The target was the flagellar assembly factor FliW from Spirochaetales.

Target sequence: MDSEVNTNEILSDGNKSVLHFPRGLYGFENHTDFILSESEYKPFMWLQSASEKSLSFLTVDPFLFFPDYELDVDDESIKDIGVKDASDVLVISIVTLSSKDNYTHITANLQGPLIINKNNKKGMQIVLPDPRWSTKHDLLQKNDSRSRTC

Starting minibinder: MTEEEIEKSVEILKEFMQYLVKLGISELGEILNAEIDEDDGESEISVISPELRELMRKFPKSV

Predicted starting complex, target first:
């Protein structure tokens, strides 16, 4: 079983899991309870506010698309959600659907991933300091740093 | 999942986004209840309304 085992573990309790984000998400700090559930577009998952139905995100496990992805997280930063060991952690990234000049991109926010403690279902959004990770990382363009900029 | 299956899922989402763009902004604004900026030829969707979720659920998923 791959990294998908971790997401299946949290979702298999009725195909959804209720998560608590004590500080909400950036831009949505007053929304603390979310429901993570399967979508019909595997491997993508829905993250929906429990209190505001108009507030939903499409999310994905970023390691499925970016095997070089690294979370250099200060232990003090994630202490608020009770993480004691890296094996307790589930990581998901918010997905953006975008179009410019008739070109479409599906991107993940690798700079601001959501960290979830699988044991207590508490999560937080963090900001990674490493400049390699952007807020709109194209899911199918793995060698973007080597693209021409001319 | 295989790399091919993952890539197919992303391509389906790209097709869905292209479908939304072809529907036009006025219909998107009513359906999505979301912020879409068309002035620069850009459209971005991160916050997904219940209506958009229903459209995504119904969008054809080909093998």
């Amino acid at each position: 079983m791959d990294s998908e085992v971790n997401t299946n573990e949290i979702l298999s309790d009725g195909n959804k899991s209720v998560l608590h984000f004590p500080r909400g998400l950036y831009g949505f700090e007053n929304h603390t309870d979310f429901i993570l559930s399967e979508s019909e577009y595997k491997p993508f998952m829905w993250l929906q506010s429990a209190s505001e139905k108009s507030l939903s995100f499409l999310t994905v496990d970023p390691f499925l698309f970016f095997p070089d992805y690294e979370l250099d997280v200060d232990d003090e930063s994630i202490k608020d959600i009770g993480v004691k060991d890296a094996s307790d952690v589930l990581v998901i990234s918010i997905v953006t659907l975008s179009s410019k000049d008739n070109y479409t991109h599906i991107t993940a926010n690798l700079q601001g991933p959501l960290i979830i403690n699988k044991n207590n279902k508490k999560g937080m959004q963090i900001v990674l300091p490493d400049p390699r990770w952007s807020t709109k990382h194209d899911l199918l363009q793995k060698n973007d740093s080597r693209s021409r900029t001319c | 999942m295989t790399e091919e299956e993952i890539e197919k899922s992303v391509e389906i989402l790209k097709e869905f986004m292209q479908y939304l763009v072809k529907l036009g902004i006025s219909e998107l604004g009513e359906i999505l209840n979301a912020e879409i900026d068309e002035d620069d030829g850009e459209s971005e969707i991160s916050v997904i309304s219940p209506e958009l979720r229903e459209l995504m659920r119904k969008f054809p998923k080909s093998v």

All structures and binding outcomes here came from computation, and none was measured.

Trial 1, S43A, left predicted binding about the same. This residue in the binder's second strand paired with target Ser99 through a backbone hydrogen bond, which alanine kept, so the hydroxyl appeared dispensable. The starting design remained the incumbent.

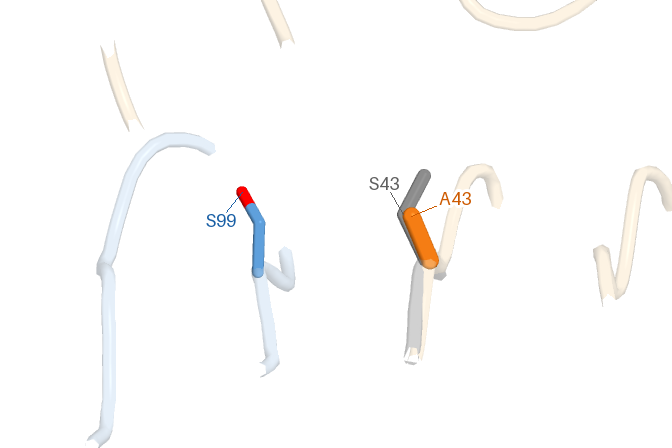
S43A beside Ser99, with the old side chain gray, the new one orange and the target blue. The close-ups each come from a single predicted structure, whose polar contacts are dashed; only those that persist from model to model count as bonds in the text.

In trial 2, S46T, computed binding went up. Binder Ser46, in the loop after that strand, had hydrogen-bonded to target Thr96. Threonine kept the bond and also rested against target Phe57, while binder Glu44 gained packing with target Thr96 and Lys136. The added methyl probably helped by covering aromatic surface without sacrificing the hydroxyl. The replacement was carried forward.

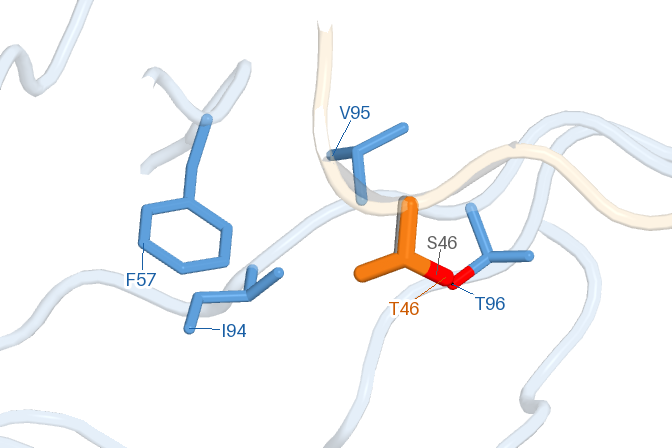
S46T with target Phe57, Ile94, Val95 and Thr96.

Trial 3, E11D/L13F/I45K, was predicted to diminish binding greatly and was discarded. No reliable bound arrangement emerged. In the incumbent's first helix, Glu11 had touched target Leu140, and Leu13 had nestled among target Tyr41, Phe44, Leu58 and Ile106. Binder Ile45 had paired with the backbone of target Leu97. Crowding by phenylalanine or a lysine charge near nonpolar surface could have been responsible.

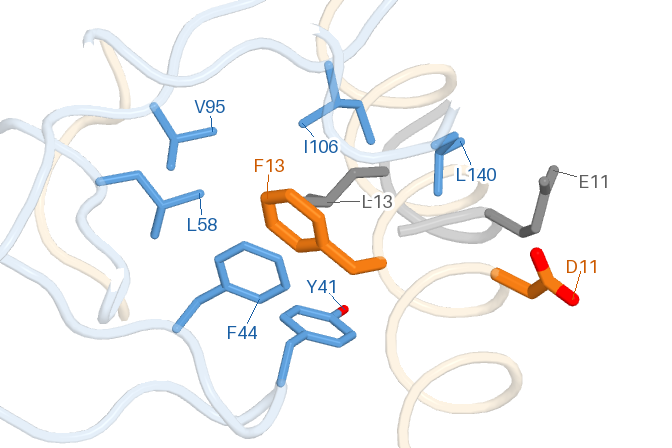
L13F and E11D with target Tyr41, Phe44, Leu58, Ile106 and Leu140.

E42N, in trial 4, was predicted to be harmless but offered no gain, so the incumbent stood. This strand residue gave up its contacts with target Ser98, stayed against Lys100 and hydrogen-bonded to the backbone of Asp101, apparently an even exchange.

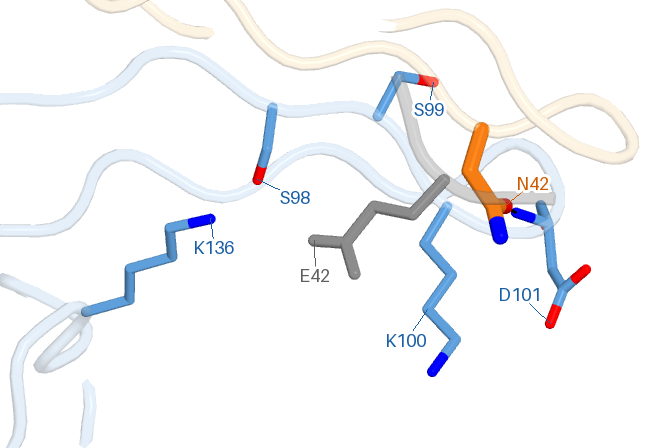
E42N near target Ser98, Lys100 and Asp101.

Trial 5, V10L/G41W/M56W, gave a poorer predicted binder and was dropped. Binder Leu10 met the same hydrophobic target residues as valine, and Trp41, in a binder loop, found no lasting partner. In the third helix, Trp56 added target Leu58 to methionine's contacts with Tyr41 and Trp46. However, binder Leu13 lost target Tyr41, and binder Gln18 lost target Thr104. The extra bulk may have shifted the first helix, though no single replacement could be blamed.

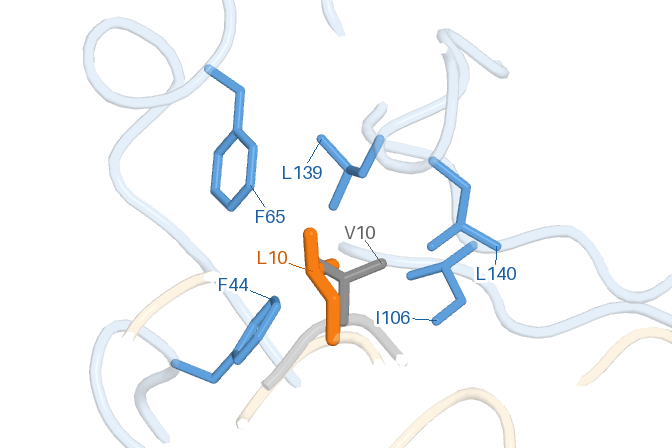
V10L among target Phe44, Phe65, Ile106, Leu139 and Leu140.

With M17H in trial 6, computed binding went down sharply, and methionine stayed. From the first helix, both side chains lay against target Leu97, Ser98, Ser99 and Thr104, and histidine even added a hydrogen bond to the Ser99 backbone. The contacts alone did not explain the loss. Perhaps a rigid, polar ring suited this space less well than a flexible, nonpolar chain.

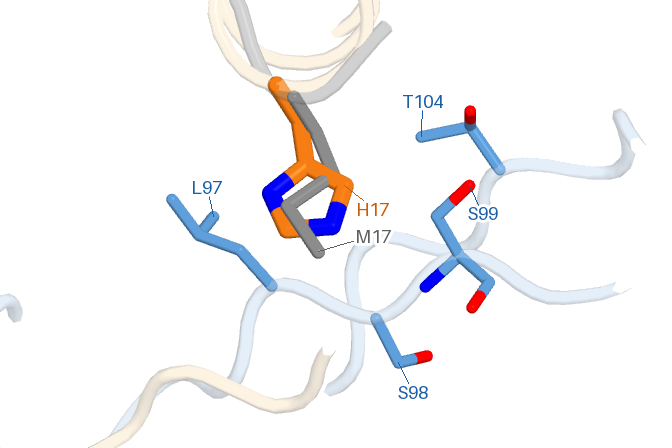
M17H with target Leu97, Ser98, Ser99 and Thr104.

Trial 7, E3D/Q18I, was expected to reduce affinity and was not kept. Both positions lay in the first helix, where residue 3 had no stable target contact in either form. Gln18 had packed against and hydrogen-bonded to target Thr104, whereas isoleucine only grazed it. That loss was a plausible cause, though it was not tested alone.

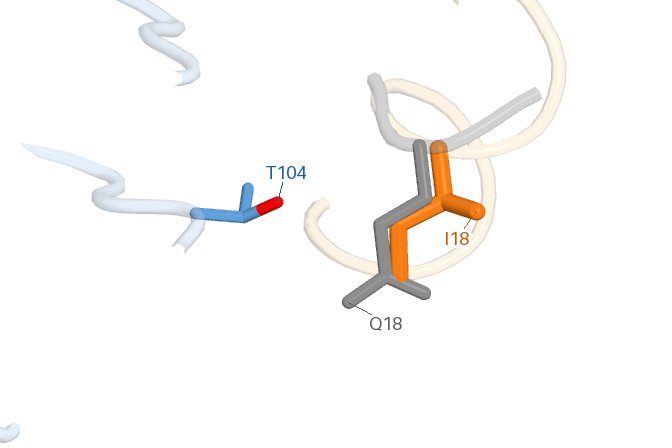
Q18I beside target Thr104.

M1H/I6R/V47T, trial 8, was predicted to be very harmful and was set aside. The variant could not be placed on the target with confidence. Binder Met1 had lain on target Lys42 and Pro43, binder Ile6 on target Pro43 and Phe65, and binder Val47 on target Phe28, Leu55 and Phe57. Each replacement brought polarity to a largely nonpolar contact, which probably made burial costly.

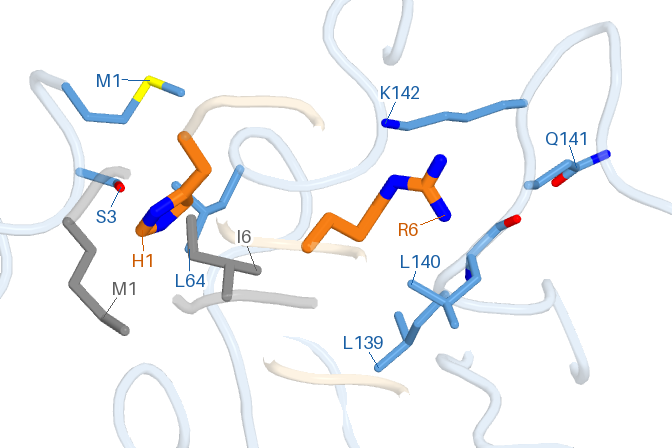
M1H and I6R, laid onto the earlier design's pose, with target Leu64, Leu139 and Leu140.

Trial 9, M56A, was predicted to diminish binding, leaving the incumbent in place. Alanine kept the backbone hydrogen bond to target Tyr41 and still touched both Tyr41 and Trp46. With the partners unchanged, the likeliest reading was that a methyl group covered these rings less fully than methionine had.

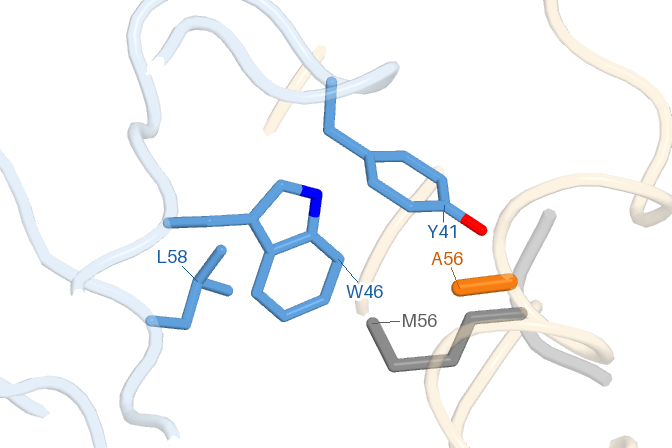
M56A with target Tyr41, Trp46 and Leu58.

Trial 10, L13P, produced a far poorer predicted binder and was rejected. It had no dependable docked structure. Proline, lacking a backbone amide hydrogen, probably disturbed the first helix while also withdrawing leucine from the target's hydrophobic pocket around Phe44 and Leu58.

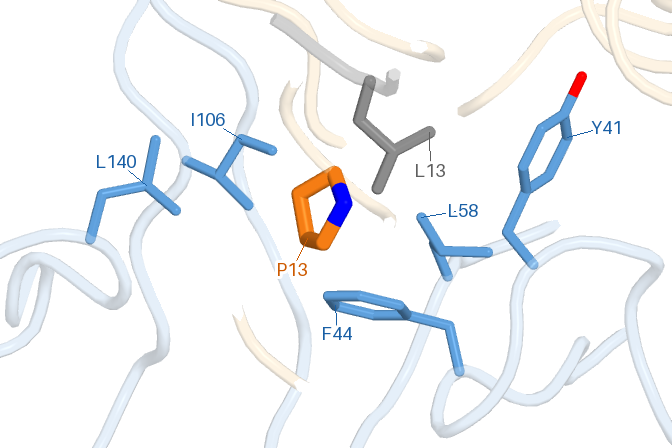
L13P among target Tyr41, Phe44, Leu58 and Ile106.

Trial 11, E7H/K14I, was expected to enhance affinity and became the incumbent. In the first helix, His7 lay against target Leu140 as glutamate had. Ile14 kept lysine's contact with target Ile106 and also reached Thr104. Removing charges beside nonpolar target residues may have helped, but the credit belonged to the pair.

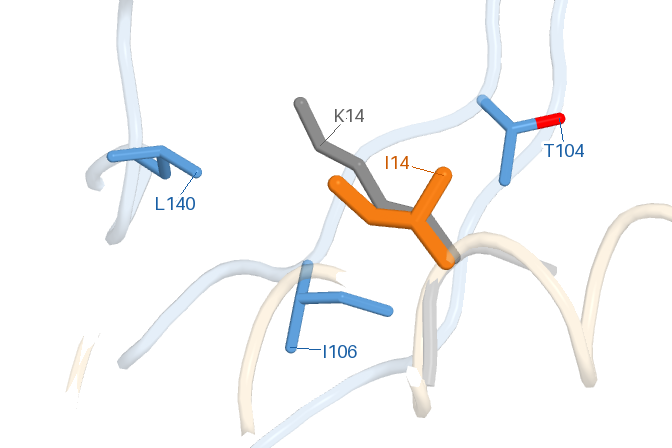
K14I with target Thr104, Ile106 and Leu140.

After E44G/R53Q/M56G in trial 12, computed binding went down steeply, and none of these was retained. Binder Gly44 lost glutamate's salt bridge to target Lys136 and scarcely reached Thr96. In the third helix, Gln53 stayed on target Trp46 but hydrogen-bonded to Ser56 instead of Gln48, and binder Gly56 no longer packed against target Tyr41 and Trp46. Uncovering those rings fitted the M56A result, and the glycines may also have loosened the strand and helix.

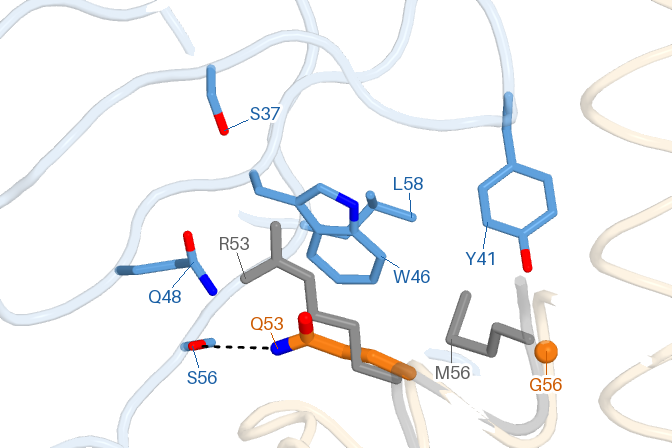
R53Q and M56G with target Tyr41, Trp46, Gln48 and Ser56.

Trial 13, I6T/I45T, was expected to reduce affinity severely, so both isoleucines stayed. No trustworthy complex was obtained. Binder Ile6 had covered target Pro43 and Phe65, and binder Ile45 had paired with target Leu97. Threonine could in principle make the same backbone bond, which pointed to lost hydrophobic bulk at one or both positions.

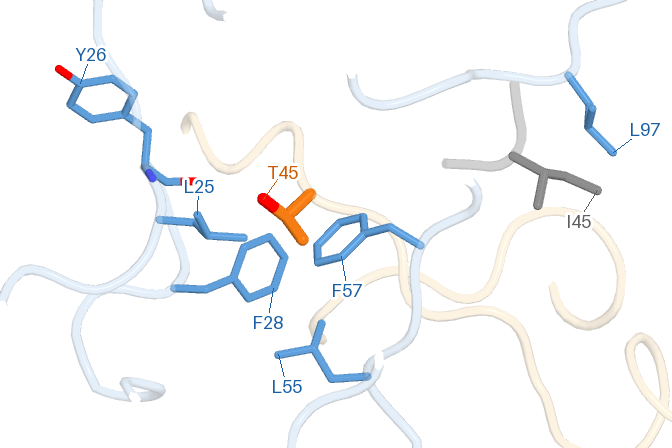
I45T, laid onto the earlier design's pose, with target Phe28, Leu55, Phe57 and Leu97.

P60K, in trial 14, was predicted to be helpful and joined the incumbent. Proline, in the third helix, had made no persistent target contact, whereas lysine lay along target Glu40 and Tyr41. Its long chain and positive charge plausibly suited that aromatic and acidic surface, and removing proline may have steadied the helix.

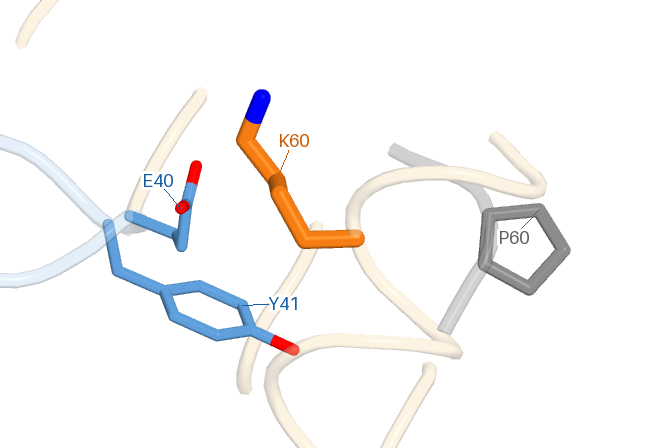
P60K beside target Glu40 and Tyr41.

Trial 15, I31K/E44M/I48F, was predicted to boost binding, and all three replacements were adopted. Binder residue 31, in the second helix, had no steady target partner before or after. Binder Met44 stayed on target Thr96 but gave up the salt bridge to Lys136. In the following loop, Phe48 preserved the backbone pairing with target Ser56 and the contact with Trp46, lost another hydrogen bond to Ser56, and newly reached Leu58 and Leu97. Better filling of this hydrophobic patch was a likely explanation, although I48F was never isolated.

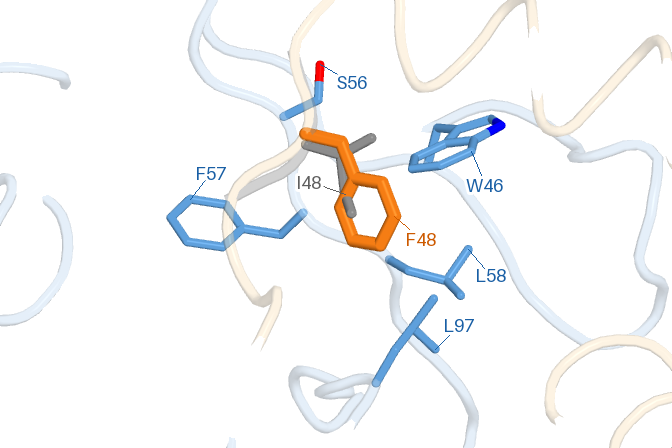
I48F with target Trp46, Ser56, Leu58 and Leu97.

In trial 16, S9N/I12L, computed binding held roughly level, and the incumbent was unchanged. In the first helix, Asn9 kept the hydrogen bond to the backbone of target Lys42 and added packing on Tyr41 and Lys42, while binder Leu12 touched target Tyr41 as isoleucine had. Contacts lost by binder Ile6 and Val10 may have offset the additions.

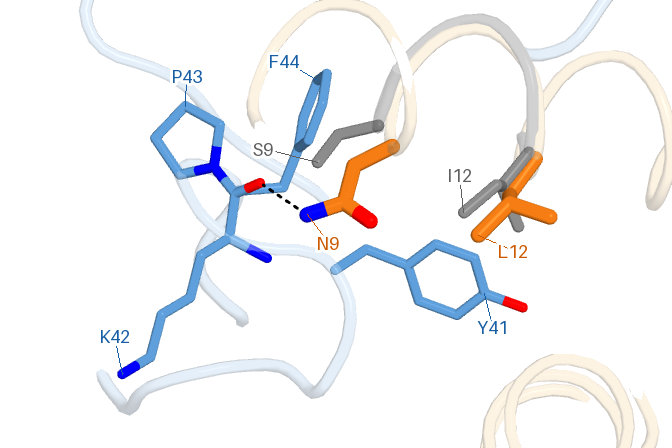
S9N and I12L with target Tyr41, Lys42, Pro43 and Phe44.

The best design came from trial 15. It carried E7H/K14I/I31K/E44M/S46T/I48F/P60K and was a far better predicted binder than the start.

Final sequence: MTEEEIHKSVEILIEFMQYLVKLGISELGEKLNAEIDEDDGESMITVFSPELRELMRKFKKSV

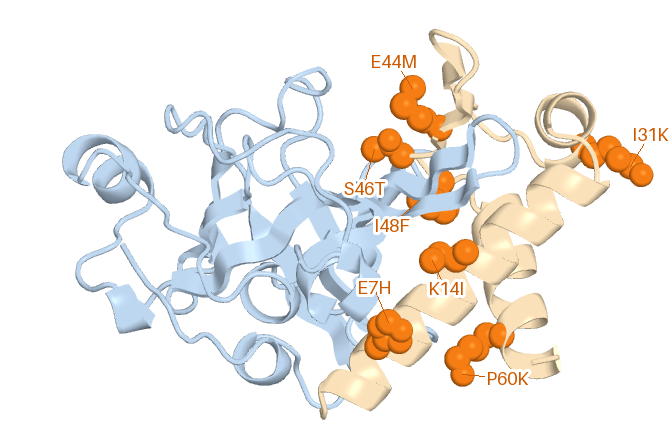
The final complex, with the target pale blue, the binder pale orange and side chains that differ from the start as orange spheres.

Overall, the predictions favored a binder whose first helix presented nonpolar Ile6, Val10, Leu13, Ile14 and Met17 to the target surface around Phe44, Phe65, Leu97 and Ile106, with polar Gln18 beside target Thr104. Binder residues 43, 45 and 48 supplied backbone pairing. Along that stretch, threonine was preferred at 46, and the best design had hydrophobic residues at 45 and 47 and an aromatic ring at 48. In the third helix, Met56 and Lys60 suited the target's Glu40, Tyr41 and Trp46 region. Binder positions 9, 12, 42 and 43 tolerated modest changes, and the salt bridge from 44 was not essential.

The predictions disfavored proline at binder position 13, histidine at 17, a shortened side chain at 56, and combinations that put polar residues at 6, 45 or 47. Added bulk or an extra hydrogen bond did not guarantee a gain. Computed binding rose when side chains extended their packing on the target and the backbone pairing stayed intact.